# Fitting a minibinder to translation initiation factor IF-3

How do you cover an oily patch that is surrounded by charges? This site on translation initiation factor IF-3, from Parcubacteria, offers aromatic and aliphatic side chains among lysines, arginines and glutamates, plus an exposed strand edge. A 72-residue minibinder has to accommodate them all.

Target sequence: MHKRYRINEYIRITPIRVVDENGENLGVIETAEALKTARERGLDLIEISPTANPPVCKIMDFGKFKYEREKGDRERGRGKKKEPELKELRIGFTTGKGDLARTAEKAKEFLERGDKVRISMRLRGREKAHGSLAMEKFKEFLEYIPIVHRLESPPKRFPQGISTVIVKE

Starting binder: SENDPYVVDEEDLIRMLMRDIAAKIRRKKAAGDPAEKALIREMERKFRMVKRYFRNGDFDNALRLLQELILQ

Folding the sequences together gives this model.
């Protein structure tokens, strides 16, 4: 689930706490006043903490940020918006449940964005002697990822570990 | 997602806020106020955590810390 944040006239609640472009806290003011201030400065108003009471908004230059990102993308990738990227995530033979859960959530987030994810398990020292157990743990992790996905290739054993690439179903 | 000019996606917001917080910390360090040394160190610690959360894709925690830093 991708969160998005409201900007300018799409901010519906009033009043709001405003931090200006220089980081100064302008206090709690009416949203219309904040919009006027941002517009007069040639900037944008973004709702950065909608769940705060009052919500927190920040004056910043989103237009410039967006322009610089698009320029960088054109120079680097020639505007390939729909091309999936390959993300890499690593787990260990002895990775604890908390770290596995965090990694599985990251995998879900990347897959939801349309990216491919390489999952790797690196084996070190005596762990290399436990390849069958390592493969079982690796496959269990793949099933643990909380999104329907498919493998581009079966998990493969290499001298240094196990790896596969997954994509969103 | 990126087609709607009236919303900011969470990853973009985090990147923008990280730029602003880095600049804020730099300005506080340049001001050289001895009374703010402890605050600056705490802000730098939190910002290192933000960078780690962001690198690991933990946008919820990255943004939560950024929201704290914005108000400090």
């Amino acid at each position: 689930m991708h969160k998005r944040y409201r900007i300018n006239e799409y901010i519906r609640i009033t009043p709001i706490r405003v931090v200006d472009e220089n980081g100064e806290n302008l206090g709690v003011i009416e949203t219309a006043e904040a919009l006027k201030t941002a517009r007069e400065r040639g900037l944008d108003l973004i709702e950065i903490s909608p769940t705060a009471n009052p919500p927190v908004c920040k004056i910043m230059d989103f237009g410039k940020f967006k322009y610089e990102r698009e320029k960088g993308d054109r120079e680097r990738g020639r505007g390939k918006k729909k091309e999936p990227e390959l993300k890499e995530l690593r787990i260990g033979f002895t990775t604890g449940k908390g770290d596995l859960a965090r990694t599985a959530e990251k995998a879900k987030e990347f897959l939801e964005r349309g990216d491919k994810v390489r999952i790797s398990m690196r084996l070190r020292g005596r762990e290399k002697a436990h390849g069958s157990l390592a493969m079982e743990k690796f496959k269990e992790f793949l099933e643990y990822i909380p999104i329907v996905h498919r493998l581009e290739s079966p998990p493969k054993r290499f001298p240094q570990g196990i790896s596969t690439v997954i994509v969103k179903e | 997602s990126e087609n709607d000019p009236y919303v900011v996606d969470e990853e973009d917001l985090i990147r923008m806020l990280m730029r602003d917080i880095a600049a804020k910390i730099r300005r506080k360090k340049a001001a050289g106020d001895p009374a703010e040394k402890a605050l600056i160190r705490e802000m730098e610690r939190k910002f290192r955590m933000v960078k780690r959360y962001f690198r690991n894709g933990d946008f919820d925690n990255a943004l939560r810390l950024l929201q704290e830093l914005i108000l400090q």

All structures and binding outcomes here come from a structure prediction model, not from measurement. Each trial edits the running best and is compared with it.

## The central patch and its surroundings

Q: What does L13->F + L71->D do? Binder L13, in helix 1, rests against target Y5 and I48, while L71, in helix 3, grazes target R17, V19, N25 and V56.

A: Predicted binding is sharply reduced, and the binder cannot be placed reliably. Crowding at 13 or a charge near the target's valines could be responsible.

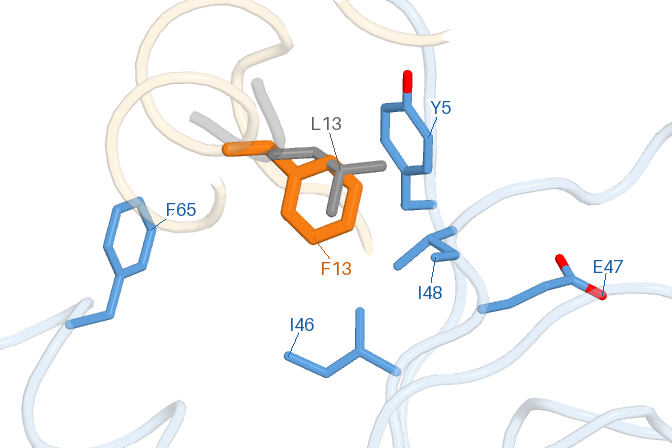
L13->F near target Y5, I46 and I48, with the old side chain gray, the new one orange and target residues blue. Dashes in these pictures mark polar contacts in a single prediction; the text counts only contacts that most of the models share.

Q: What about N56->E + L63->T? Binder N56, in helix 2, has no consistent partner, and L63, in helix 3, leans on target Y5.

A: Predicted binding is essentially unchanged, so the start remains the running best. E56 brushes the target around E88 and K106, and T63 only skims Y5 and I48. Binder R55 gains a backbone hydrogen bond to target E88 while binder E10 loses its hydrogen bond to Y5, perhaps an even trade.

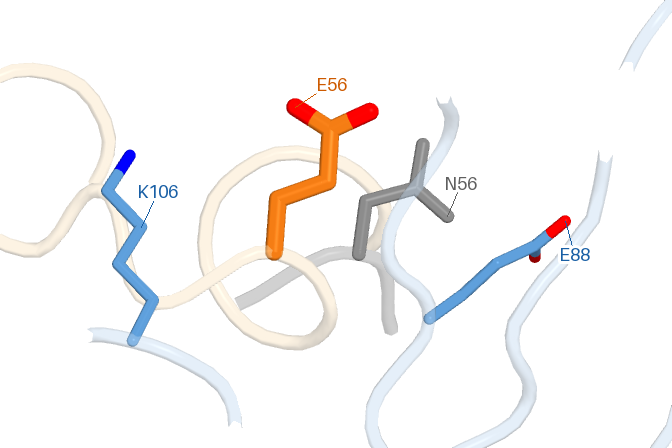
N56->E beside target E88 and K106.

Q: How does D12->T + L13->F fare? In helix 1, binder D12 contacts target F65 and forms a salt bridge with R69, while L13 meets target Y5 and I48.

A: The predicted effect is negative. T12 loses the bridge, F13 adds target I46, and the binder shifts. Binder V8 loses its backbone bond to Y5 and its packing against I7 and I46, possibly because the larger ring displaces it, though neither edit is tested alone.

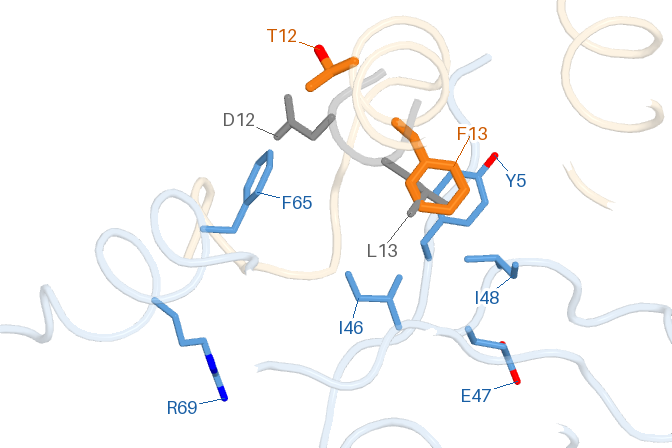
D12->T + L13->F among target Y5, I46, I48, F65 and R69.

Q: Does G57->Q matter? This binder loop glycine has no lasting contact with the target.

A: Predicted binding is about unchanged, and the edit is not kept. Glutamine finds no partner either, which probably explains the tie.

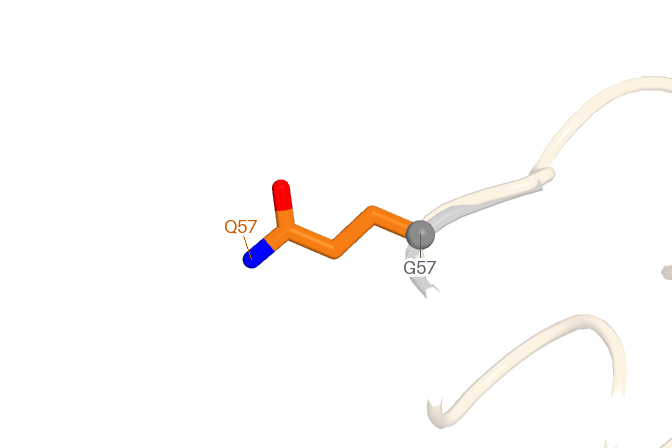
G57->Q, with the old binder overlaid on the new pose and no target residue near enough to draw.

## The N-terminal loop and the end of helix 3

Q: What follows from Y6->H? Binder Y6 lies against target Y10 and shares a backbone hydrogen bond with target I7.

A: Predicted binding is improved, making this the running best. H6 preserves both interactions and adds a hydrogen bond to Y10. Its smaller, nitrogen-bearing ring seems to suit both the tyrosine's face and its hydroxyl.

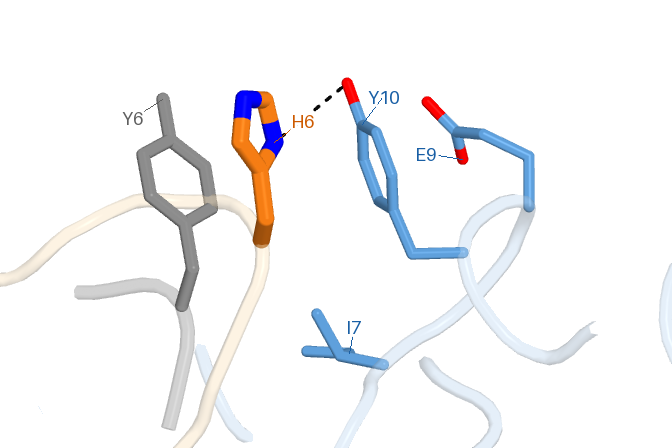
Y6->H next to target I7, E9 and Y10.

Q: And R55->V + I70->L? Binder R55, in helix 2, makes a backbone hydrogen bond to target K87. I70, in helix 3, nestles among target V19, I48 and K58.

A: This pair reduces predicted binding. V55 disengages and L70 loses I48. Binder Q67 gains a hydrogen bond to target S49, and binder L71 settles against R17, without making up the difference. Isoleucine's branching may fit better, but the loss at 55 could also matter.

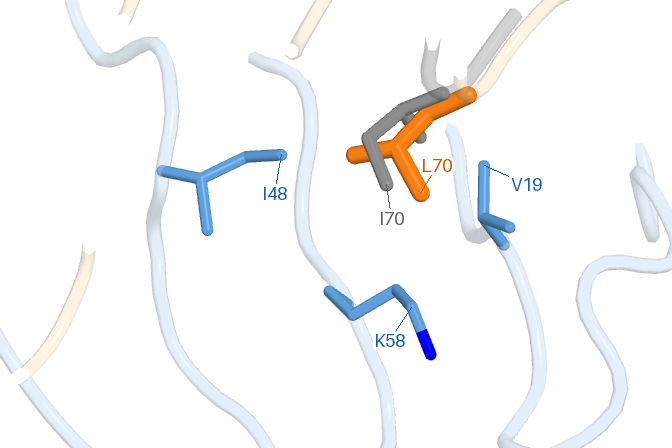
I70->L against target V19, I48 and K58.

Q: What happens with H6->V? Binder H6 bonds to the backbone of target I7, and both touches and hydrogen-bonds to Y10.

A: Predicted binding is reduced. V6 only grazes target Y5, I7 and Y10, and even the backbone bond disappears. A short, branched, nonpolar side chain may hold this loop in a less suitable position.

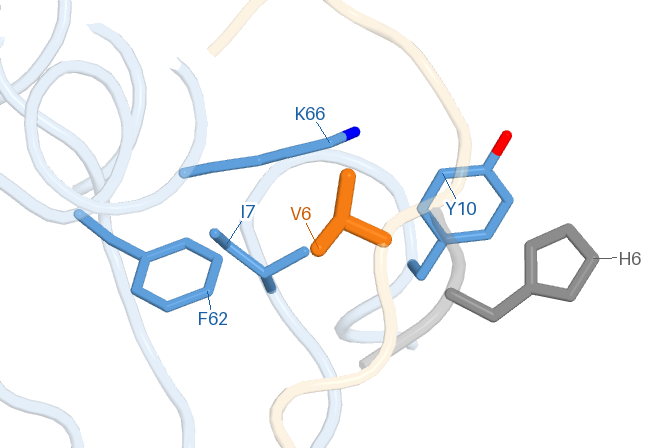
H6->V with target I7, Y10, F62 and K66.

Q: How about L71->V? Binder L71 has just glancing contact with target R17, V19, N25 and V56.

A: The edit has a negative predicted effect. Valine still brushes R17 and V19 but falls short of N25 and V56, suggesting that leucine's reach counts even where contact is light.

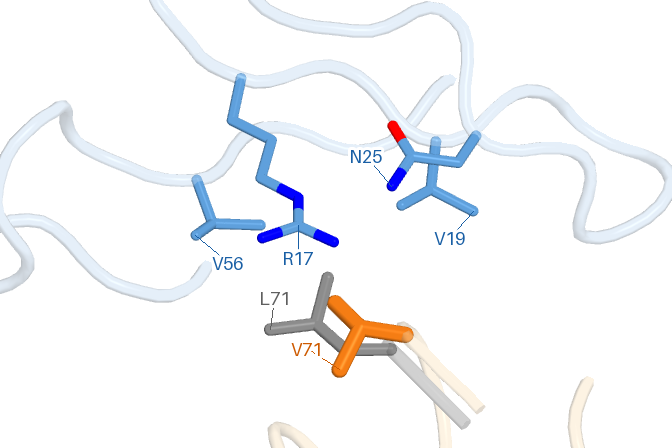
L71->V near target R17, V19, N25 and V56.

Q: What comes of R15->W + Q67->S? Binder R15, in helix 1, lies on target F65. Q67, in helix 3, touches target S49 and hydrogen-bonds to the backbone of I48.

A: The result is reduced predicted binding, although binder L71 gains packing with target R17. W15 still meets F65, but S67 loses the hydrogen bond and most of its contact. Serine's shortness is a plausible cause, though the tryptophan may contribute.

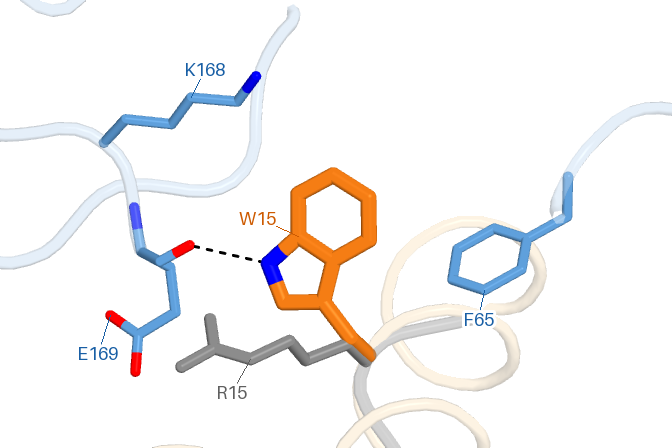
R15->W near target F65, K168 and E169, with the old binder overlaid on the new pose.

## The paired strand and neighboring helices

Q: What does V7->Y + D60->G bring? Binder V7, on the strand, contacts target R4 and Y5. D60, in helix 3, forms a salt bridge with target K3.

A: The predicted effect is positive, and both edits join the running best. Y7 spreads across target R4, R6 and Y10, while G60 gives up the bridge. Aromatic rings pack well against arginines, a likely benefit, but the credit cannot be divided between the edits.

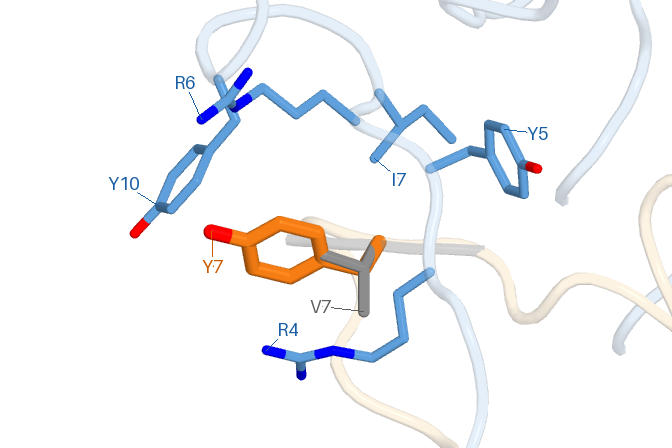
V7->Y alongside target R4, Y5, R6 and Y10.

Q: How does V8->F + L17->F turn out? Binder V8 pairs its backbone with target Y5 and touches I46 and F62. L17, in helix 1, sits against target K58 and M60.

A: Predicted binding is greatly reduced, leaving no trustworthy arrangement to inspect. One or both rings may overfill spaces suited to smaller side chains.

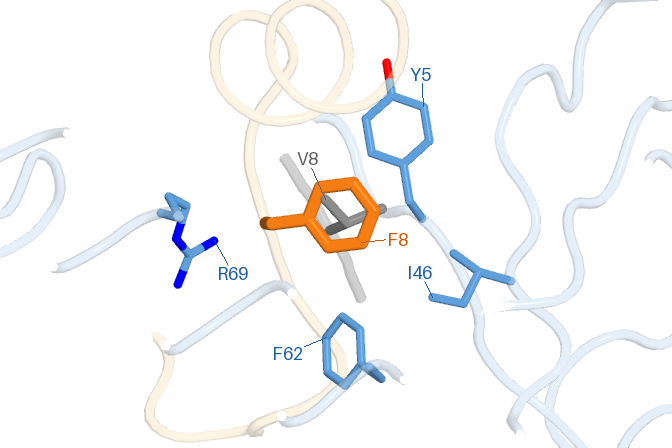
V8->F among target Y5, I46, F62 and R69.

Q: What about M18->I + L63->M? Binder M18, in helix 1, has no regular partner, and L63 rests on target Y5.

A: Together they improve predicted binding and are carried forward. I18 meets target V148, M63 spans Y5 and I48, and binder L13 picks up target I46. Broader hydrophobic packing probably helps, through either edit or both.

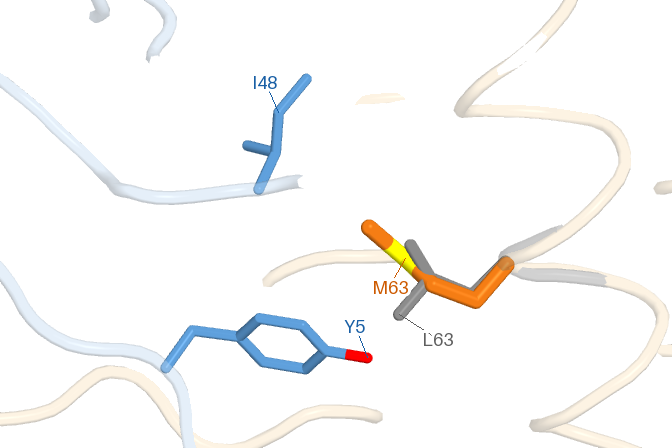
L63->M beside target Y5 and I48, with the old binder overlaid on the new pose.

## Where polar and oily surfaces meet

Q: What is the effect of E2->L + H6->S? In the binder's opening loop, E2 has no stable contact, while H6 engages target I7 and Y10.

A: Predicted binding is roughly unchanged, so the running best stands. S6 keeps the I7 backbone bond and Y10 packing but lacks the hydrogen bond to Y10, and binder S1 loses its bond to target R4. New contacts may compensate: L2 meets target R69, and binder R55 bonds to the backbone of target H149.

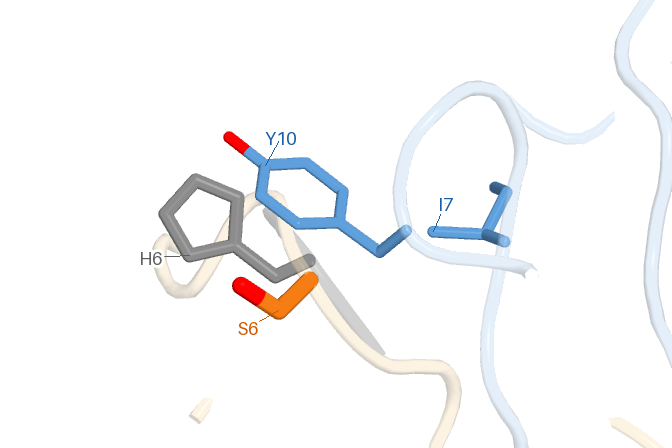
H6->S next to target I7 and Y10.

Q: Where does E10->Y + M16->Y lead? In helix 1, binder E10 touches target K3 and Y5, pairing backbones with K3 and hydrogen-bonding to Y5. M16 fits against target M60, F62 and F65.

A: The predicted effect is strongly negative. Binder Y10 keeps the packing but loses those hydrogen bonds, while Y16 adds one to the backbone of target D61. Nearby packing rearranges with some gains, but binder L13 loses I48, L17 loses M60, and S1 loses R4. The bulky rings likely disturb a close fit.

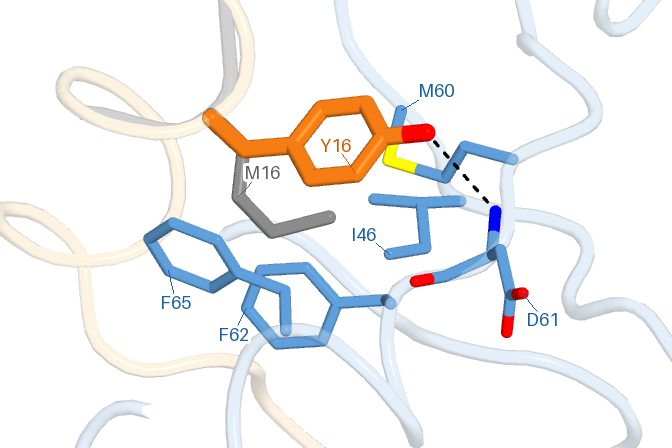
M16->Y among target M60, D61, F62 and F65.

Q: What does R55->K + I70->D do? Binder R55 now rests on target E169, and I70 contacts target V19, I48 and K58.

A: Predicted binding is reduced. K55 loses contact, while D70 keeps the same neighbors and forms a salt bridge with K58. That bridge may not repay the cost of stripping water from a carboxylate beside V19 and I48, though the edit at 55 could share responsibility.

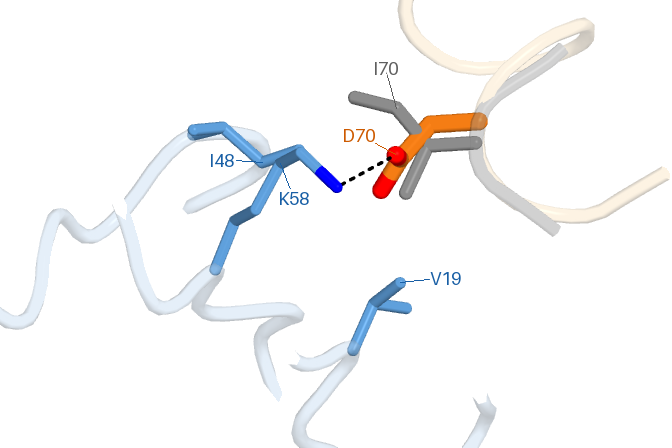
I70->D against target V19, I48 and K58.

## The whole interface

The best design carries Y6->H + V7->Y + M18->I + D60->G + L63->M. Its predicted binding is greatly improved over the start, and its interface is modelled with confidence.

Final binder: SENDPHYVDEEDLIRMLIRDIAAKIRRKKAAGDPAEKALIREMERKFRMVKRYFRNGDFGNAMRLLQELILQ

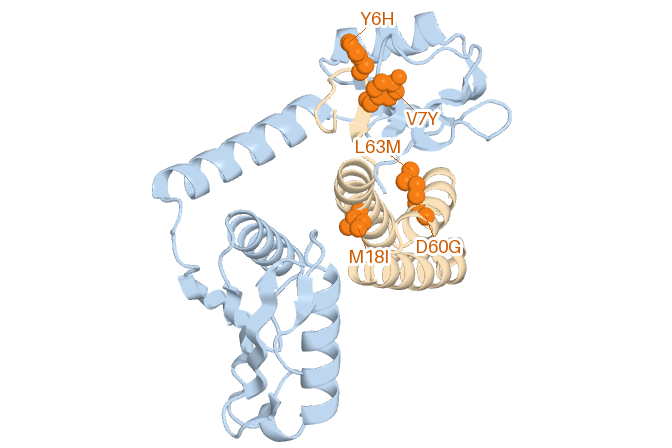
The final complex, with the target pale blue, the binder pale orange and side chains that differ from the start as orange spheres.

The predictions favor a binder whose positions 6, 8 and 10 pair backbones with target I7, Y5 and K3. Histidine at 6 has direct support. Tyrosine at 7, glycine at 60, isoleucine at 18 and methionine at 63 are supported only as paired edits.

They also favor nonaromatic, hydrophobic side chains at binder 8, 13, 16 and 17, with isoleucine at 70 and leucine at 71. Around these, binder E10, D12 and Q67 supply polar links to target Y5, R69 and the I48 backbone.

Valine at 6 or 71 reduces predicted binding on its own. Paired edits further caution against aromatic bulk in the core, shortening Q67, and placing aspartate at 70 or 71, beside the target's oily surface.